Editing an antibody Fv against Physarum polycephalum profilin-A

Target, profilin-A: SWQAYVDDQLVGTGHVIGAAIIGHDGNVWASKNLSLKAGEGAKIVNGFKDSASVLSGGIFVDGQKYLTIKADDKSIYGKKGAGGVVLVKTGQSVLIGHYNETIQPGQATTVVEKLADYLRENGY

Starting Fv, with heavy (HC) and light (LC) chains each numbered sequentially: VH: QVQLVQSGAEVKKPGASVKVSCKAFGYTFTEHSMHWVRQAPGQGLEWVGWINHRDGKTNYAQKFQGRVTMTRDTSISTAYMELSRLRSDDTAVYYCARAAVPYLRFDIWGQGTMVTVSS VL: DIQMTQSPSSVSASVGDRVTIACRASESILKFLNWYQQRPGKAPQLLIYAASRLESGVPSRFSGSGSGTDFTLTINSLQPEDFATYYCQQNLRKPHTFGGGTKLEIK

Predicted complex (target, then binder):
Amino acid sequence: SWQAYVDDQLVGTGHVIGAAIIGHDGNVWASKNLSLKAGEGAKIVNGFKDSASVLSGGIFVDGQKYLTIKADDKSIYGKKGAGGVVLVKTGQSVLIGHYNETIQPGQATTVVEKLADYLRENGY
Amino acid sequence: QVQLVQSGAEVKKPGASVKVSCKAFGYTFTEHSMHWVRQAPGQGLEWVGWINHRDGKTNYAQKFQGRVTMTRDTSISTAYMELSRLRSDDTAVYYCARAAVPYLRFDIWGQGTMVTVSS
Amino acid sequence: DIQMTQSPSSVSASVGDRVTIACRASESILKFLNWYQQRPGKAPQLLIYAASRLESGVPSRFSGSGSGTDFTLTINSLQPEDFATYYCQQNLRKPHTFGGGTKLEIK
Repeated sequence: SWQAYVDDQLVGTGHVIGAAIIGHDGNVWASKNLSLKAGEGAKIVNGFKDSASVLSGGIFVDGQKYLTIKADDKSIYGKKGAGGVVLVKTGQSVLIGHYNETIQPGQATTVVEKLADYLRENGY
Repeated sequence: QVQLVQSGAEVKKPGASVKVSCKAFGYTFTEHSMHWVRQAPGQGLEWVGWINHRDGKTNYAQKFQGRVTMTRDTSISTAYMELSRLRSDDTAVYYCARAAVPYLRFDIWGQGTMVTVSS
Repeated sequence: DIQMTQSPSSVSASVGDRVTIACRASESILKFLNWYQQRPGKAPQLLIYAASRLESGVPSRFSGSGSGTDFTLTINSLQPEDFATYYCQQNLRKPHTFGGGTKLEIK
């Protein structure tokens, strides 16, 4: 199941503390230490179609608002204090990583982006 | 019962082409990529290439580039591998294998198609 | 291309033995390493994926370990049906290269 990627390649690296994989319909395929609130999945997916909206309005993940510091059609990065979120869109999914002050933001972005690249290259 | 059923054995002369088919049963064909792997007699496994389940794009191992073409017909759940300008060292069993989530592991293999190239 | 080196190329063992087969990648493949079993005259069958995850229906006497470049397949309490050839495969980058195989012969 998709849970194996969340467990092994996201949370299991120690470079995110919570993670999820969602479909382009906004439905959660797998998660660990991260629980999207009703409607958040859909808004996350739509954010990749409307970068300006999330850059101005922020992005909500697990009931928390993050200041958007990067947004384009493939990646959305949000900050809240010393922590943040990394959202990366693939052909079939969106990968979500959450990090706190114990993790360098670059470590979190690298593990989420590498898994996304792998999935894209293999048709996901 | 998920299975992949391949076309029958072929005997070819050097310089000819061969087209091997692989028909999928028991799963949604367009949800899994198809990979091709060959095995010369008494030898190990060698990855030949793959066809992307979503858009039909392909990648091939460098040694086959220019001689192999992988295609599919989604209306009959069938993948094809065509190898041209055959030479004797192309003699091998050719397998199709589907890739499955997670980790794109080859969880189902066809029975293999023996292709013999001899003069 | 990522080279996959398996050792030993063959091993003879008795029923009940513990057998370990090694696989080394020429560069880090993280945990993107699969193990297959091939019985004579048959197509390969998946045993282990993601270095250590057991495929459904595979006996628990099979286990895998490793990360990065060095990986092992272990068969605890070898059974008669386990004599076969074993292949590792990396699937992090294309081409998805296989090791050369390890033939396990039962004494």

All structures and rankings here were computed, and none was measured experimentally.

1. HC R54K with HC V101I ranked level with the starting design, which remained the incumbent. HC Lys54 kept the hydrogen bond to target Gly91's backbone but lost arginine's packing. The larger HC Ile101 reached target Tyr5 as well as Trp2 and Tyr124, so gains and losses may have cancelled.

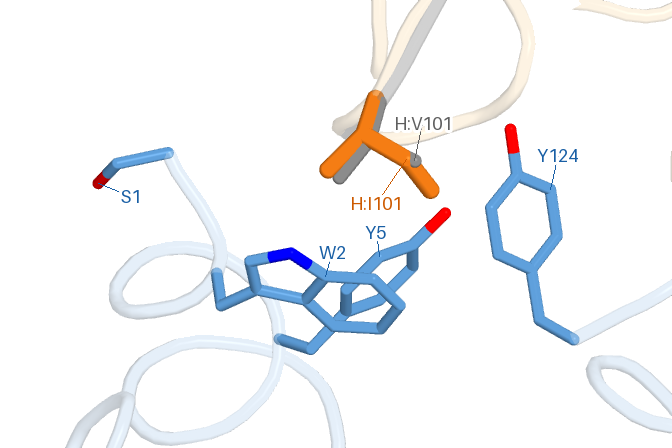
HC V101I (old side chain gray, new orange) is shown with target Ser1, Trp2, Tyr5 and Tyr124 (blue). Throughout, dashed lines are the polar contacts of just the one model drawn; a bond that most other predictions lack is treated as absent in the text.

2. HC Y103L with LC A50N, L92T and H96Y ranked far worse. HC Tyr103 had hydrogen-bonded to target Asp8 and Gln9, which leucine's side chain cannot do, while the edited LC residues had only grazed the target. No reliable pose emerged to show which edit mattered.

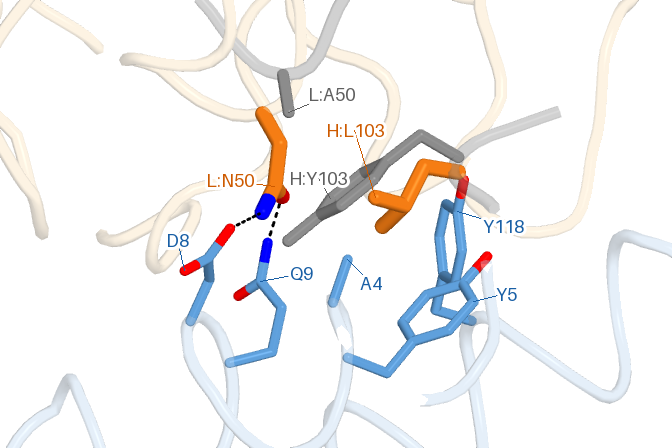
HC Y103L and LC A50N appear with target Tyr5, Asp8 and Gln9.

3. HC R54N, HC Y103F and LC K94R also ranked far worse. The replaced residues had hydrogen-bonded to target Gly91, Asp8/Gln9 and Glu121/Asn122, respectively. The new complex was too uncertain to read contacts from.

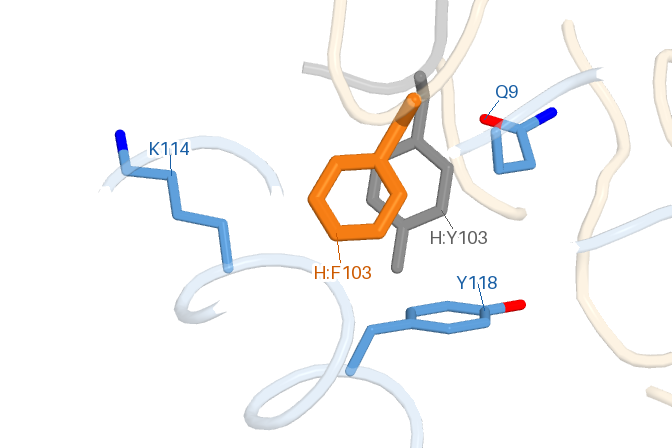
HC Y103F is shown with target Gln9, Lys114 and Tyr118, the old binder overlaid on the new pose.

4. Combining HC H53P, R54Y and Y103F gave a far worse ranking. Proline cannot donate the hydrogen bond that HC His53 had made to target Gly123's backbone, and phenylalanine lacks tyrosine's hydroxyl. Either loss may have contributed, but the Fv could not be placed reliably.

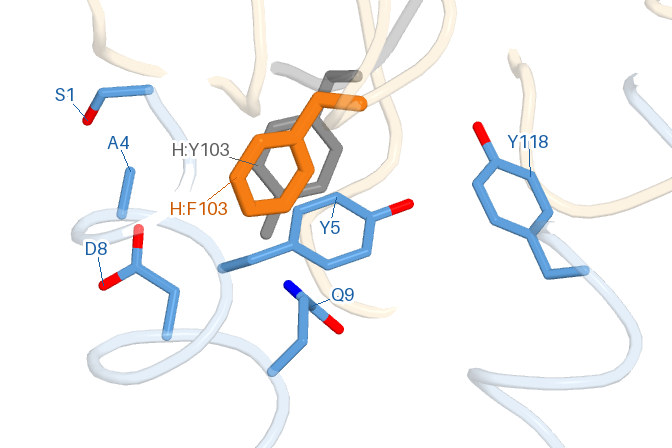
HC Y103F appears with target Ala4, Tyr5, Asp8 and Gln9.

5. HC E31S plus HC R54T ranked far worse. HC Glu31 had touched target Tyr124, and HC Arg54 target Gly91 and Gln92, but neither shorter replacement held a contact. The pose moved, and HC Trp50 and His53 lost target Asn122 and Gly123. New hydrogen bonds elsewhere apparently did not compensate.

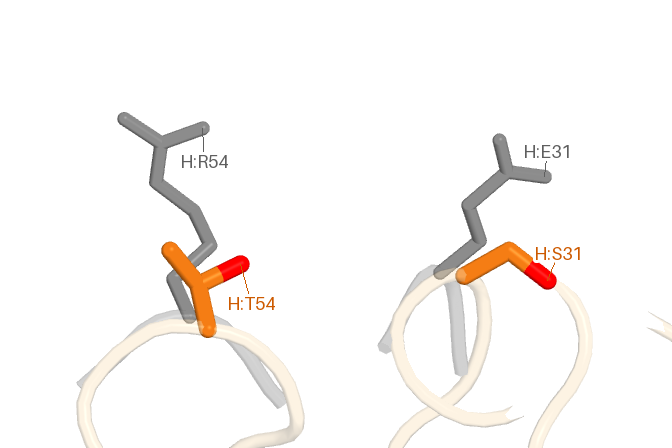
HC R54T and E31S are shown with the old binder overlaid on the new pose and no target residue near enough to draw.

6. With HC H53W, HC R54L and LC F32W, the design ranked far worse. HC His53 had rested against target Gly123 and Tyr124, and LC Phe32 against target Gln9 and Tyr118. Tryptophan may have crowded either site, though there was no dependable pose to check.

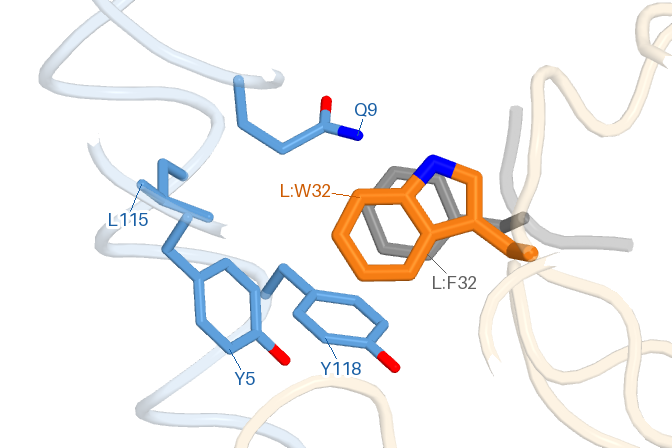
LC F32W appears with target Tyr5, Gln9, Leu115 and Tyr118.

7. HC R54K, HC V101I and LC R53K ranked worse. LC Lys53 kept the salt bridge to target Asp8 but lost arginine's contact with target Ala4; HC Lys54 disengaged and HC Ile101 made only glancing contact. Only LC R53K separated this from step 1, suggesting that arginine's broad, flat head offered something beyond charge.

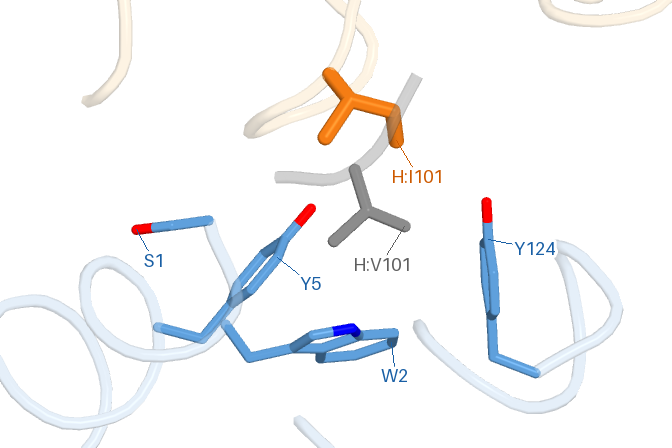
HC V101I is drawn with target Ser1, Trp2, Tyr5 and Tyr124.

8. HC N52Q, Y103Q and L104T ranked better, and all were carried into the new incumbent. HC Gln103 preserved hydrogen bonds to target Asp8 and Gln9 with less bulk. HC Thr104 traded leucine's packing for a hydrogen bond to target Tyr118, while HC Gln52 made no lasting contact. The Fv shifted, with CDR-H2 losing contacts and LC Glu27 and Ser28 engaging target Lys114. That repositioning may explain the gain, but no single edit was isolated.

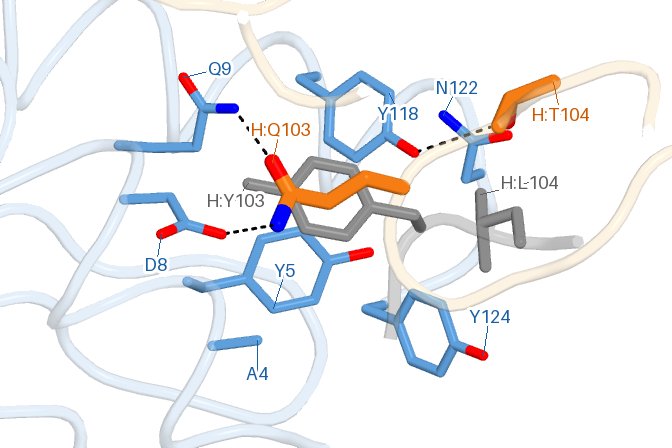
HC Y103Q and L104T appear with target Tyr5, Asp8, Gln9 and Tyr118.

9. LC L30H, F32N, N91F and L92D together ranked far worse. LC Leu30 and Phe32 had covered a largely hydrophobic target patch including Val111, Leu115 and Tyr118, whereas LC Asn91 and Leu92 had been peripheral. Polar replacements plausibly suited that patch poorly, although the resulting pose was unresolved.

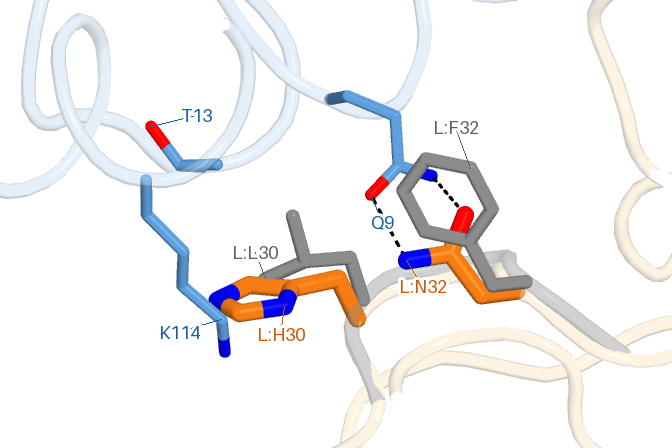
LC L30H and F32N are shown with target Gln9, Thr13 and Lys114, the old binder overlaid on the new pose.

10. The reversion HC Q103Y, alongside HC F106L and LC R53Y, ranked far worse, leaving no trustworthy pose. Tyrosine could not reproduce LC Arg53's salt bridge to target Asp8, which HC Gln103 had also contacted. HC Phe106 had no stable target contact but may have supported its loop.

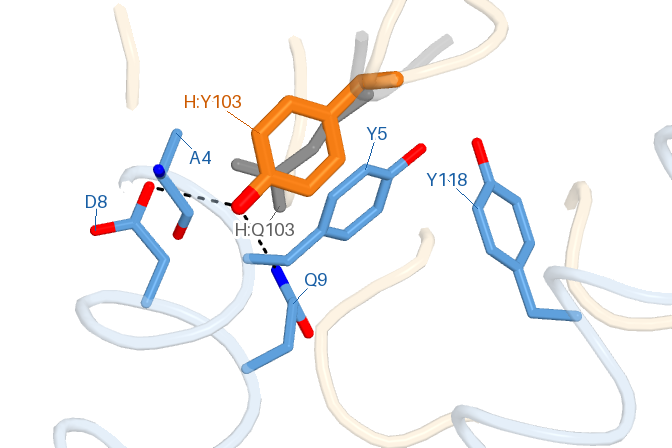
HC Q103Y is drawn with target Tyr5, Asp8, Gln9 and Tyr118.

11. HC P102L, HC Q103I and LC K94L ranked far worse. HC Leu102 touched more of the target than proline had, but HC Ile103 lost the hydrogen bonds to target Asp8 and Gln9, and LC Leu94 lost the salt bridge to target Glu121. LC Glu27's bridge to target Lys114 went too. Extra packing seemingly could not repay those polar losses.

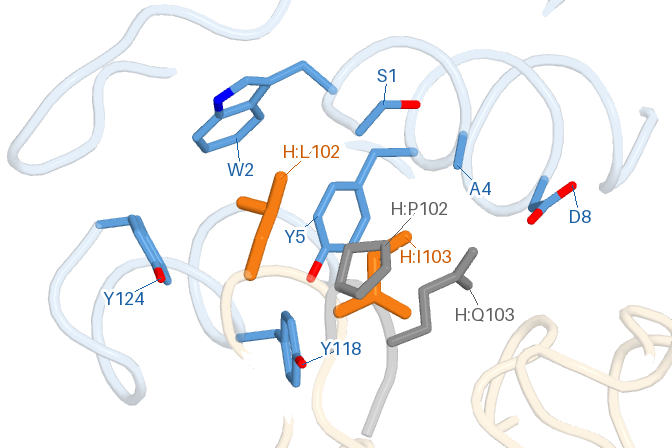
HC P102L and Q103I appear with target Trp2, Tyr5, Asp8 and Tyr124.

12. LC S28E with LC K94H ranked better and became the incumbent. LC Glu28 retained its backbone hydrogen bond to target Lys114 and laid its longer side chain against that residue and target Thr110. LC His94 exchanged the salt bridge to target Glu121 for packing and a backbone hydrogen bond. LC Leu30 also reached target Thr13, so broader coverage probably helped.

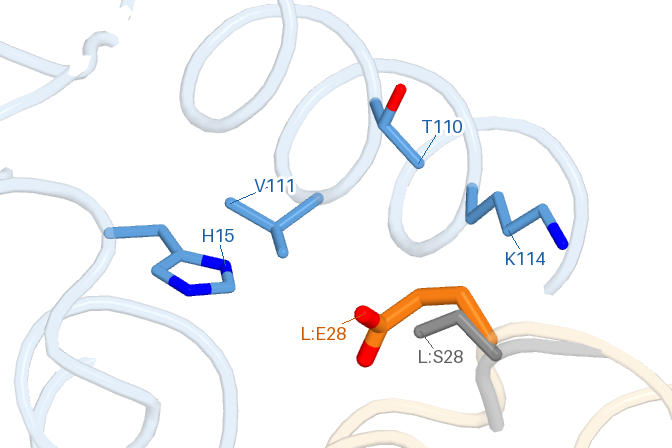
LC S28E is shown with target His15, Thr110, Val111 and Lys114.

13. Pairing HC Q103F with LC H94R made the ranking far worse. Phenylalanine could not supply HC Gln103's side-chain hydrogen bonds to target Asp8 and Gln9, and LC His94's fit against target Glu121 may have been disturbed. Without a credible pose, the cause stayed uncertain.

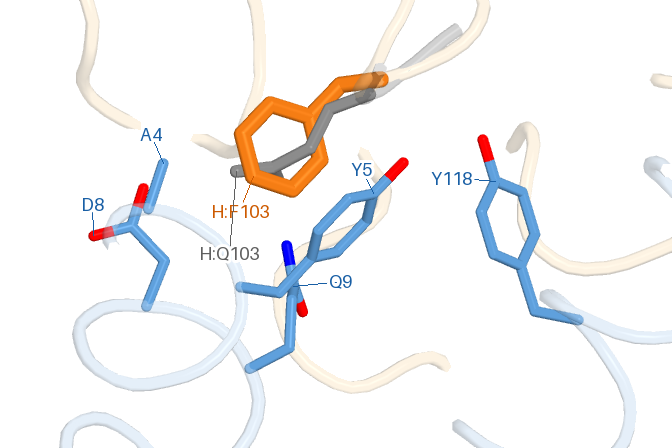
HC Q103F appears with target Ala4, Tyr5, Asp8 and Gln9.

14. HC Q103F and T104N with LC N91S and H94R ranked better, and all were kept. HC Phe103 lay across target Ala4, Tyr5, Asp8 and Gln9. HC Asn104 hydrogen-bonded to target Asn122 as well as Tyr118, and LC Arg94 added a salt bridge to target Glu121. Only HC T104N and LC N91S distinguished this from step 13, so one or both reversed the outcome. HC Asn104 seemed likelier, since LC Ser91, like its predecessor, merely brushed target Tyr118.

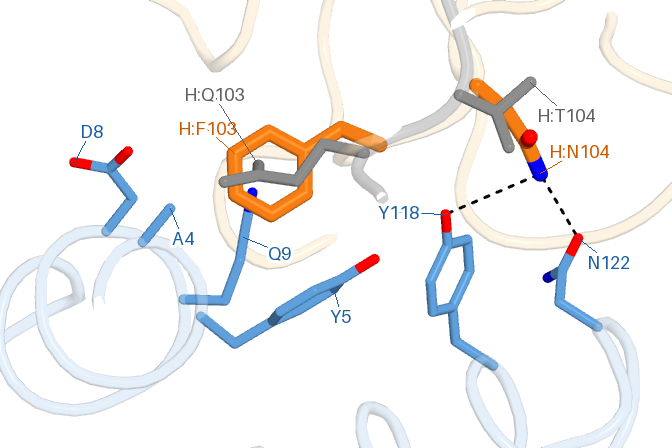
HC Q103F and T104N are drawn with target Tyr5, Asp8, Gln9, Tyr118 and Asn122.

The best design came from step 14, building on steps 8 and 12. It ranked far better than the start and had a confidently predicted interface.

Its sequence: VH: QVQLVQSGAEVKKPGASVKVSCKAFGYTFTEHSMHWVRQAPGQGLEWVGWIQHRDGKTNYAQKFQGRVTMTRDTSISTAYMELSRLRSDDTAVYYCARAAVPFNRFDIWGQGTMVTVSS VL: DIQMTQSPSSVSASVGDRVTIACRASEEILKFLNWYQQRPGKAPQLLIYAASRLESGVPSRFSGSGSGTDFTLTINSLQPEDFATYYCQQSLRRPHTFGGGTKLEIK

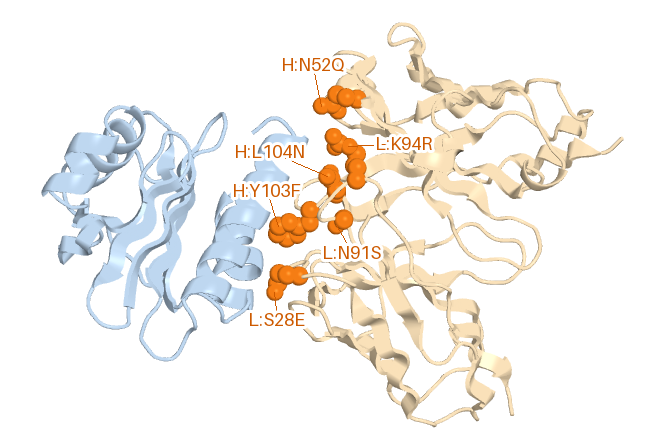
The whole complex shows the target in pale blue and the Fv in pale orange, with side chains changed from the start as orange spheres.

The predictions favored a binder that gripped profilin's helices with CDR-H3 and the light chain. Hydrophobic LC Leu30 and Phe32 covered the patch around target Leu115, and HC Pro102 sat against target Tyr5. Complementary charges surrounded them: LC Glu27 for target Lys114, with LC Glu28 packed alongside, LC Arg53 for target Asp8, and LC Arg94 for target Glu121.

At HC 104, the improved designs had a small polar side chain hydrogen-bonding to target Tyr118. HC 103 depended on context: glutamine did well beside HC Thr104, and phenylalanine only with HC Asn104 and LC Ser91 present. The predictions disfavored sets of edits that put aliphatic residues at HC 103, made LC 30 and 32 polar, or replaced LC Arg53, and no set that changed HC Arg54 helped. Because edits came in groups, most of these preferences applied to combinations rather than single residues.